# Designing a minibinder against a minor capsid protein

The target is a minor capsid protein, or possibly one domain of it. Its site is a long, mostly helical surface where hydrophobic side chains lie among polar and charged ones.

Target sequence: MQERDNLYFNLPDATEKLAAELMEIAKKVSEGLGEIGDLSKIQEEIQAIQGNVDSLSGQIGLKASAADLEKVSGQVTSLTKTVSGKADSTRVKTVEDNITAINSTLASKADATRVKAVEDSVTAINNTLPNKADATRVKTVEDSITSINSTLKNKADTSAITDIQTKIDDLTSRVAALEDKPSS

The binder has 70 residues and faces the site with two helices.

Starting design: SRKEEAIRKYKHIIALLKEVVRVNESLAERGRRKGTPISLQIAEQLENLVKGLNEIIRQLEEQLRQVEAQ

Predicted complex (target, then binder):
């Protein structure tokens, strides 16, 4: 629990204790200045109080440094999470762009007539399926792809980003293997 | 609020230490006026205490300004 800055050190209590000690010694010094014999014993008490003053000053300094470190640590944690989320979003966009470029390249390298014939056949099937075939199966696949993309995008800044990154890395490896001559 | 409570506590302990400084400064002056070897040594020790206390006050006033600025 960090709502209190010092579970071990209480600045108001330590300060009040030191002030009471200082006022007590001030009384002894005032009395001793009227009678010299008492002052030599008081010197040791003053030295001890000087040690307490030095200790309090050091603890105030340590507490200020600890507060600054906690603030910086929180800022670094927030920045790290933001950067990790942005890196993941950038990597997802890069993969999407690479897939687009791969599809474009594949169309150029494959037999364009055969690819076009397949595309035309797929278009005709898509136009016909809602009216004839089990359109539910095709829509289920399209919905699954949409859901996967949405999940990946929605989890770019979450603790599950590692799982999404693993899937992206696996897809990247599969694409590279399919190309047989990686230029990725 | 927690900010207002913190400000109140800082102001309280700063005022307390300033009073302690005034008392000990007066005693150091009194010791120097007496002028015996031991009263001069006591005065020097009290002046060193006051120096340390003024540094603590400076640190606390800086921390108070930071709290007030939030």
């Amino acid at each position: 629990m960090q709502e209190r800055d010092n579970l071990y050190f209480n600045l108001p209590d330590a300060t009040e204790k030191l002030a009471a000690e200082l006022m007590e010694i001030a009384k002894k010094v005032s009395e001793g200045l009227g009678e010299i014999g008492d002052l030599s014993k008081i010197q040791e008490e003053i030295q001890a109080i000087q040690g307490n003053v030095d200790s309090l000053s050091g603890q105030i300094g340590l507490k200020a440094s600890a507060a600054d470190l906690e603030k910086v640590s929180g800022q670094v944690t927030s920045l790290t999470k933001t950067v990790s989320g942005k890196a993941d979003s950038t990597r997802v966009k890069t993969v999407e762009d690479n897939i687009t470029a791969i599809n474009s390249t594949l169309a150029s390298k494959a037999d364009a007539t055969r690819v076009k014939a397949v595309e035309d056949s797929v278009t005709a099937i898509n136009n016909t399926l809602p009216n004839k075939a089990d359109a539910t199966r095709v829509k289920t696949v399209e919905d699954s792809i949409t859901s996967i993309n949405s999940t990946l995008k929605n989890k770019a800044d979450t603790s599950a980003i590692t799982d999404i990154q693993t899937k992206i890395d696996d897809l990247t490896s599969r694409v590279a293997a399919l190309e047989d001559k990686p230029s990725s | 609020s927690r900010k207002e409570e913190a400000i109140r506590k800082y102001k309280h302990i700063i005022a307390l230490l300033k009073e302690v400084v005034r008392v000990n400064e007066s005693l150091a002056e009194r010791g120097r006026r007496k002028g015996t070897p031991i009263s001069l040594q006591i005065a020097e020790q009290l002046e060193n205490l006051v120096k340390g206390l003024n540094e603590i006050i400076r640190q606390l006033e800086e921390q108070l300004r930071q709290v007030e600025a939030q």

All structures and outcomes here are computed, and none has been tested in the laboratory. Each trial edits the best design so far and is compared with it.

## The second helix and the start of the first

Trial 1. What happens on changing binder Arg2 to Leu and Gln45 to Tyr? Arg2 has no lasting target contact, while Gln45 hydrogen-bonds to the backbone of target Gln43 and rests against that residue and Ile46.

Prediction: The pair is computed to be unfavorable and is dropped. The variant has no reliable placement on the target. Losing glutamine's hydrogen bond may matter, but the two edits cannot be separated.

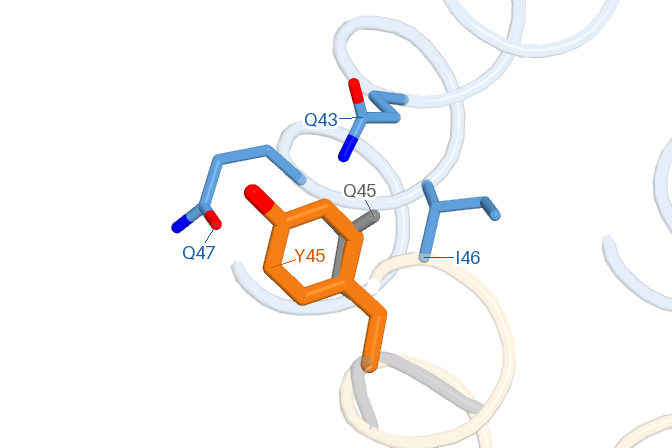
Binder Gln45 to Tyr, overlaid on the earlier pose near target Gln43, Ile46 and Gln47, with the old side chain gray, the new one orange and target residues blue. Dashes in these pictures mark polar contacts in a single prediction; the description keeps to bonds found in a majority of the models.

Trial 2. How does the binder fare with Gln63 to Leu and Val67 to Ile? Gln63 hydrogen-bonds to the backbone of target Ile60, and Val67 makes no consistent contact.

Prediction: These edits are computed to be favorable and are carried forward. Leu63 meets target Leu7 and Ala64, and Ile67 reaches target Leu7 and Tyr8. Binder Arg2 also gains a salt bridge to target Asp5. Covering this hydrophobic patch probably outweighs the lost hydrogen bond and some lost packing on target Leu11 and Ile46.

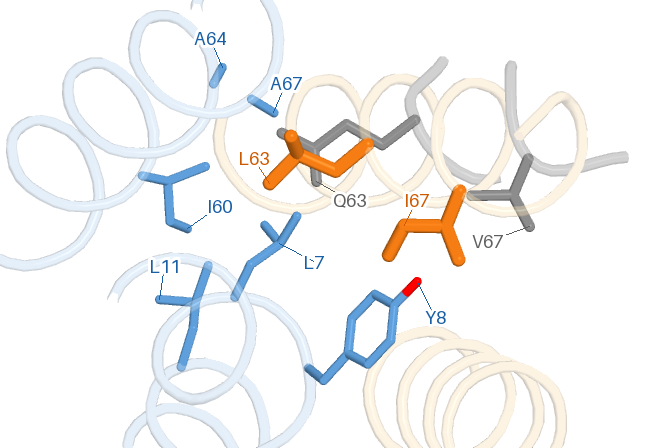
Binder Gln63 to Leu and Val67 to Ile, with target Leu7, Tyr8, Ile60 and Ala64.

Trial 3. What about binder Tyr10 to Ala with His12 to Val? Tyr10 lies against target Pro12 and hydrogen-bonds to the backbone of target Leu7. His12 hydrogen-bonds to target Glu16.

Prediction: Computed to be strongly unfavorable, the variant finds no dependable pose and is set aside. Neither new side chain can hydrogen-bond, and alanine lacks the ring that covered the proline, so either edit could contribute.

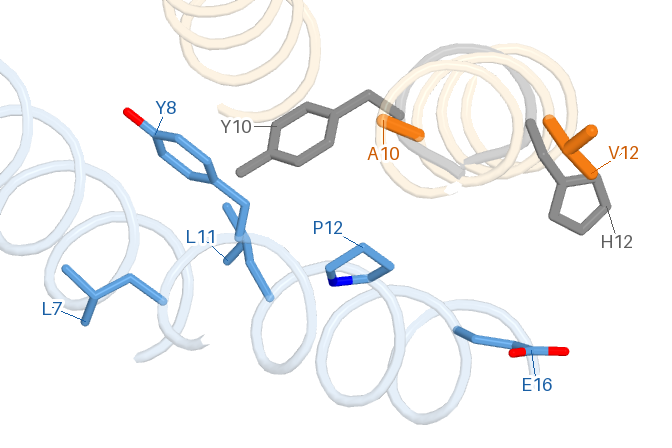
Binder Tyr10 to Ala and His12 to Val, with target Leu7, Pro12 and Glu16.

Trial 4. What follows from binder Ile42 to Tyr and Leu63 to Ile? Ile42 touches target Leu39 and Gln43, and Leu63 touches target Leu7 and Ala64.

Prediction: This pair is computed to be strongly unfavorable and is discarded, with the binder's position left uncertain. Tyrosine may be too bulky here, or isoleucine, which branches nearer the backbone, may fit less well than leucine.

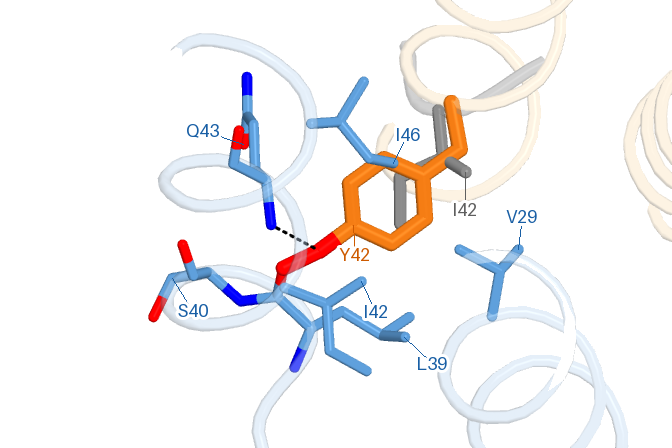
Binder Ile42 to Tyr, with target Val29, Leu39, Gln43 and Ile46.

## Around the turn and along the flanks

Trial 5. What is the effect of binder Leu16 to Ala and Ile38 to Val? Leu16 sits against target Ala19, and Ile38 against target Leu39, Ser40 and Gln43.

Prediction: The edits are computed to be unfavorable and are not kept. Ala16 loses steady contact, and Val38 retains only target Leu39. Both shorter side chains cover less surface, which likely explains the result.

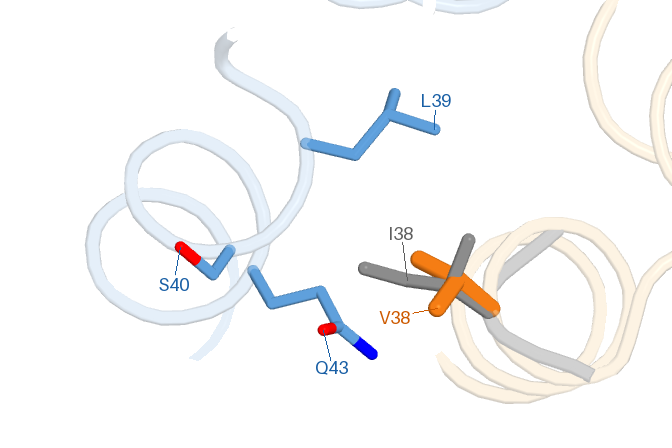
Binder Ile38 to Val, with target Leu39, Ser40 and Gln43.

Trial 6. How do binder Gly31 to Ala and Gln66 to Tyr work out? Gly31 only grazes target Leu33, and Gln66 brushes target Ala67 and Asp68.

Prediction: Together they are computed to be favorable, and both are adopted. Ala31 now rests on target Leu33. Tyr66 lies against target Leu7 and Ala67 and hydrogen-bonds to target Glu70. Firmer contact at both ends of the interface is a plausible reason, and alanine also suits a helix better than glycine.

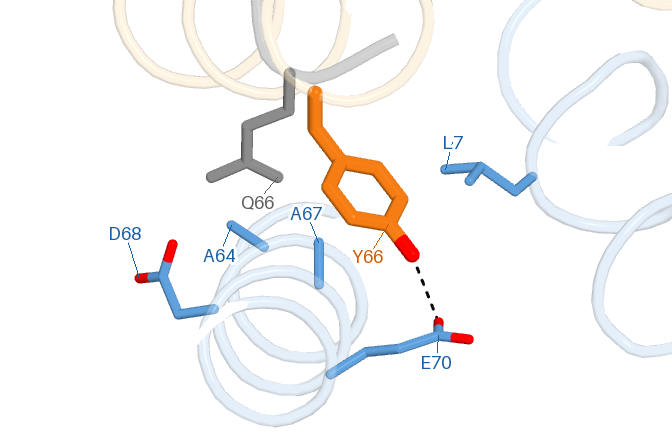
Binder Gln66 to Tyr, with target Leu7, Ala67, Asp68 and Glu70.

Trial 7. What comes of binder Ile42 to Phe and Tyr66 to Glu? Ile42 contacts target Leu39 and Gln43, while Tyr66 engages target Leu7, Ala67 and Glu70.

Prediction: The outcome is computed to be strongly unfavorable, with no convincing pose, and both edits are dropped. A ring at binder position 42 may again crowd the site. Glu66 also trades an aromatic surface for a negative charge near target Asp68 and Glu70, so the cause is ambiguous.

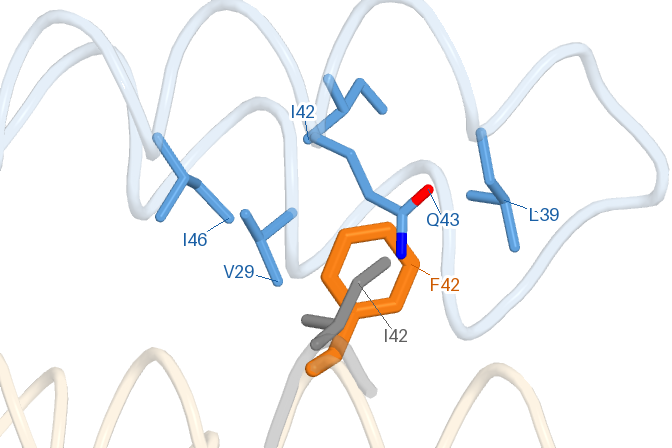
Binder Ile42 to Phe, with target Val29, Leu39, Gln43 and Ile46.

Trial 8. What does binder Lys3 to Arg do alone? Lys3 leans on target Tyr8.

Prediction: The edit is computed to be about neutral, so lysine stays. Arg3 touches the same ring, suggesting that either long, positive side chain can serve.

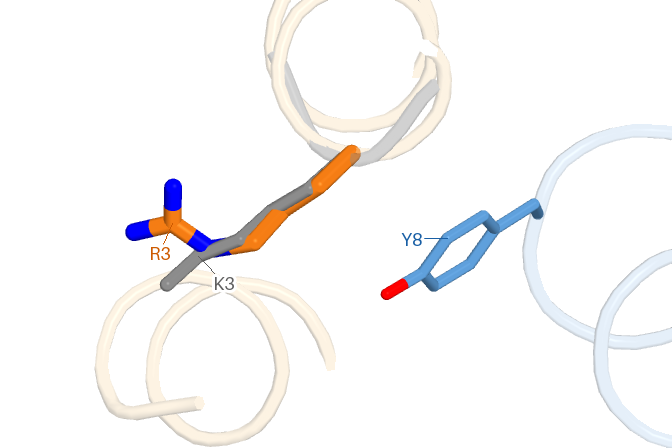
Binder Lys3 to Arg, with target Tyr8.

Trial 9. And binder His12 to Arg with Glu55 to Lys? His12 hydrogen-bonds to target Glu16, and Glu55 scarcely reaches target Ser57.

Prediction: The pair is computed to make little difference and is not adopted. Arg12 forms no steady contact, despite the opposite charge on target Glu16, and Lys55 stays marginal. The histidine's hydrogen bond therefore seems dispensable, at least in this combination.

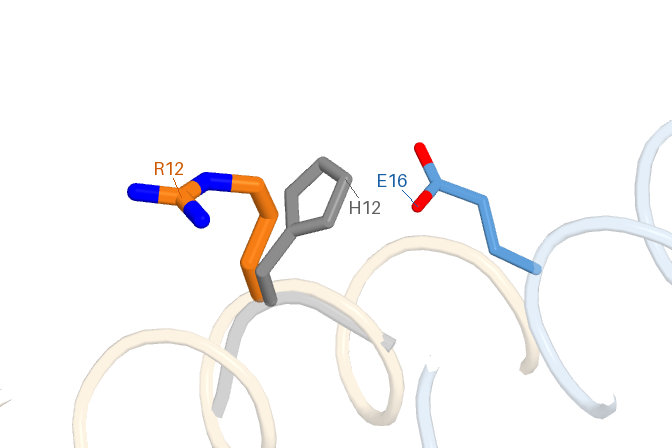
Binder His12 to Arg, with target Glu16.

## The middle of the interface and its outer tip

Trial 10. What happens with binder Leu46 to Lys and Asn48 to Val? Leu46 lightly touches target Val29 and Ile46, and Asn48 skims target Gln50.

Prediction: Computed to be strongly unfavorable, this variant cannot be placed reliably and is discarded. Lysine would put a charge among hydrophobic residues, which may be costly even where contact is light. Val48, a poorer helix former than most residues, could also contribute.

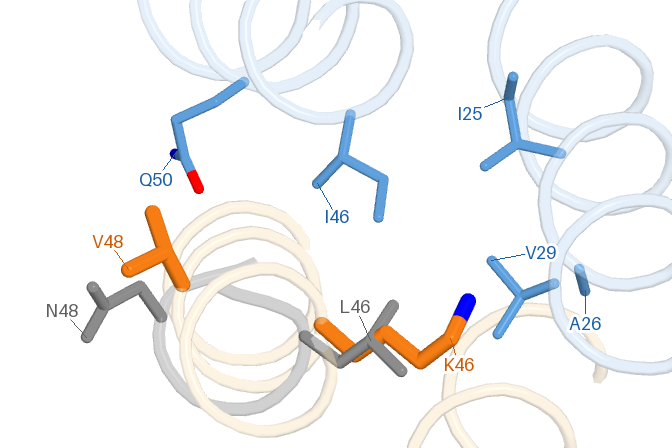
Binder Leu46 to Lys and Asn48 to Val, overlaid on the earlier pose near target Val29, Ile46 and Gln50.

Trial 11. How do binder Lys3 to Met and Gln59 to His compare? Lys3 contacts target Tyr8, while Gln59 hydrogen-bonds to target Ser57 and touches target Ile60.

Prediction: They are computed to be roughly neutral, and the best design so far stands. Met3 hardly reaches the tyrosine. His59 gives up the hydrogen bond but lies against target Ile60 and Gly61, so gains and losses may cancel.

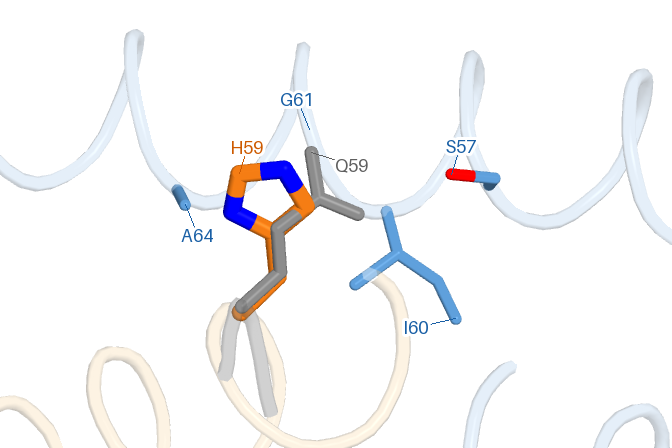
Binder Gln59 to His, with target Ser57, Ile60 and Gly61.

Trial 12. What if binder Lys3 to Arg is paired with Ile56 to Met? Lys3 rests on target Tyr8, and Ile56 on target Val53, Leu56, Ser57 and Ile60.

Prediction: The combination is computed to be favorable, and both edits are kept. Each new residue has the same partners as before, so the contacts offer little explanation. Since Arg3 alone was neutral, the result points toward Met56, whose flexible, unbranched chain may fit this surface better, although it is not tried alone.

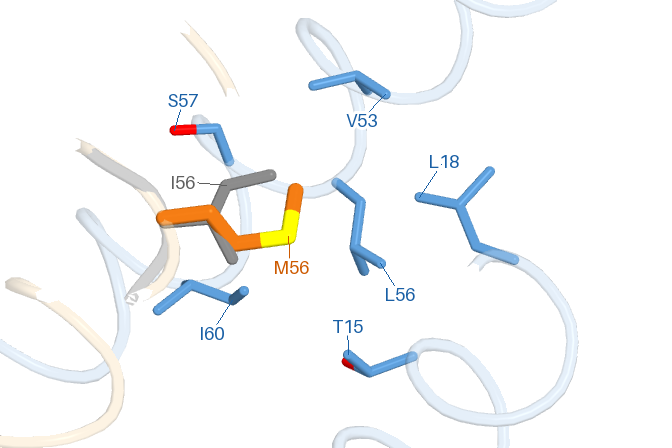
Binder Ile56 to Met, with target Val53, Leu56, Ser57 and Ile60.

Trial 13. What results from binder Glu5 to Asp and Ile67 to Met? Glu5 lies against target Phe9, and Ile67 against target Leu7 and Tyr8.

Prediction: These edits are computed to be unfavorable and are left behind. Met67 keeps both partners, but the shorter Asp5 loses target Phe9, as does binder Lys9. Uncovering that ring may be the cost, though an effect of Met67 cannot be excluded.

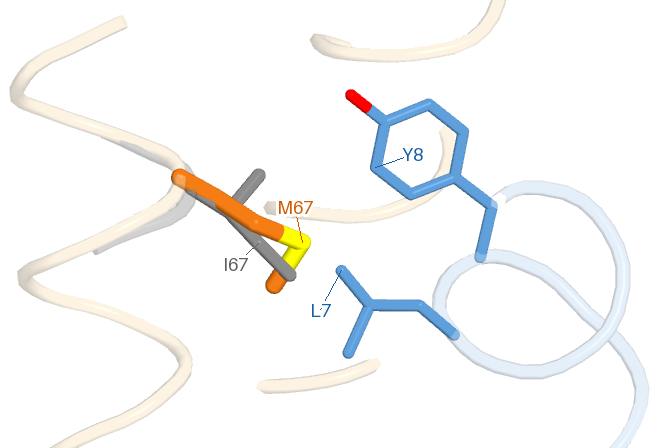
Binder Ile67 to Met, with target Leu7 and Tyr8.

Trial 14. Where do binder Ala31 to Ser and Met56 to Leu lead? Ala31 contacts target Leu33, and Met56 spans target Val53, Leu56, Ser57 and Ile60.

Prediction: The change is computed to be strongly unfavorable and is not kept. Ser31 only brushes target Val29 and Leu33, and the binder's new Leu56 misses target Val53. Poorer hydrophobic fit at either position could be responsible, despite new contacts from binder Gln59 and Leu63.

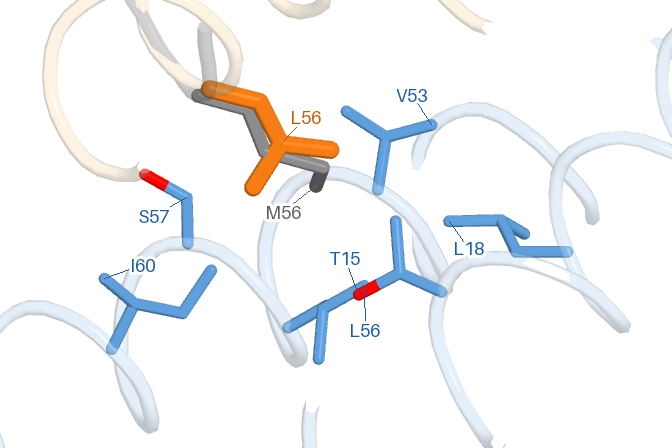
Binder Met56 to Leu, with target Val53, Leu56, Ser57 and Ile60.

## The faces opposite target Thr15 and Gln43

Trial 15. What about binder Leu17 to Tyr and Leu46 to Ala? Leu17 rests on target Thr15, and Leu46 grazes target Val29 and Ile46.

Prediction: This pair is computed to be strongly unfavorable and is dropped. Tyr17 touches target Thr15, Ala19 and Leu22 and hydrogen-bonds to the backbone of the first two. However, Ala46 loses contact, and the binder's first helix lets go of target Phe9 and its histidine bond to target Glu16. The ring may displace that helix, or alanine may leave a gap.

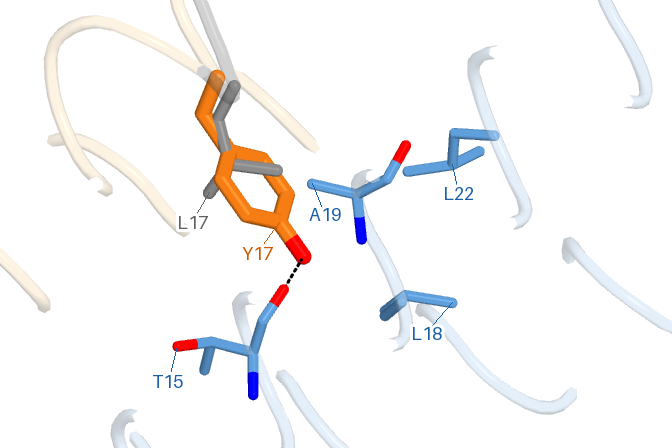
Binder Leu17 to Tyr, with target Thr15, Leu18, Ala19 and Leu22.

Trial 16. What does binder Ile42 to Thr do alone? Ile42 sits against target Leu39 and Gln43.

Prediction: The edit is computed to be favorable and is kept. Thr42 hydrogen-bonds to target Gln43, which also gains a backbone-mediated bond with binder Ile38 while losing a bond from binder Gln45. A small polar side chain seems to suit this glutamine, consistent with the poor results for both variants carrying a ring here.

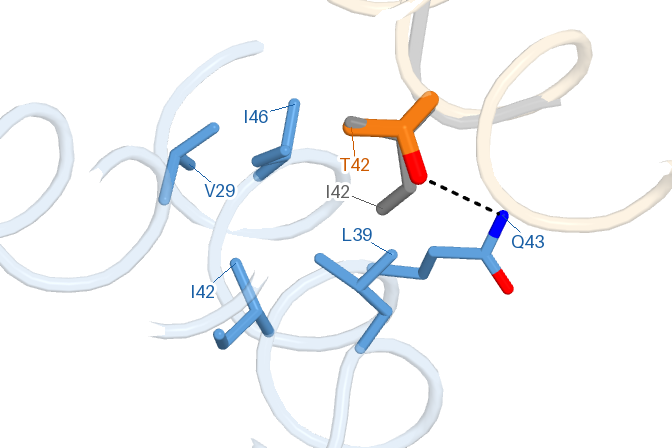
Binder Ile42 to Thr, with target Leu39, Gln43 and Ile46.

## What this target wants from a binder

The best design overall comes from trial 16. It is computed to be much more favorable than the start, with a confidently predicted interface. It carries Lys3 to Arg, Gly31 to Ala, Ile42 to Thr, Ile56 to Met, Gln63 to Leu, Gln66 to Tyr and Val67 to Ile.

Final design: SRREEAIRKYKHIIALLKEVVRVNESLAERARRKGTPISLQTAEQLENLVKGLNEMIRQLEELLRYIEAQ

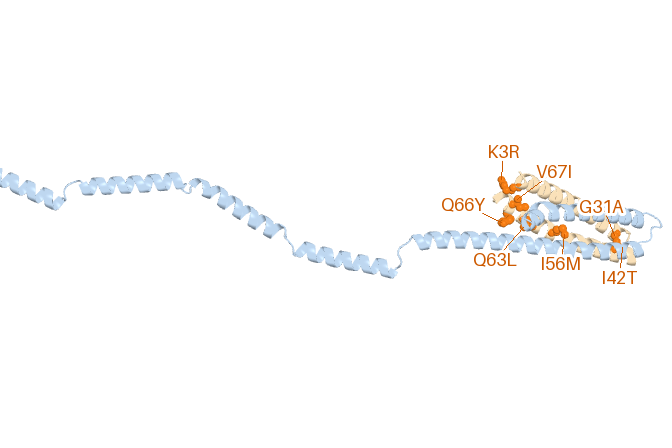
The final complex, with the target pale blue, the binder pale orange and side chains that differ from the start as orange spheres.

The predictions favor a long hydrophobic seam. Binder Ile13, Leu16, Leu17, Val20, Leu27 and Ala31 follow the target from Pro12 to Leu33. Binder Leu46, Leu49, Leu53 and Met56 cover target Leu22, Val29 and the stretch from Ile49 to Ile60. At one end, binder Leu63, Tyr66 and Ile67 gather around target Leu7, while binder Tyr10 covers target Pro12 and long side chains reach target Tyr8 and Phe9.

They also favor well-placed polar groups: a small hydroxyl-bearing residue at binder position 42 for target Gln43, and the hydroxyl of binder Tyr66 for target Glu70. Binder positions 3, 12, 55 and 59 appear more tolerant.

Most of the warnings come from paired edits and are therefore tentative. The predictions favor avoiding rings at binder positions 17 and 42, charge at 46 or negative charge at 66, and shortened side chains at 5, 10, 16, 38 and 46.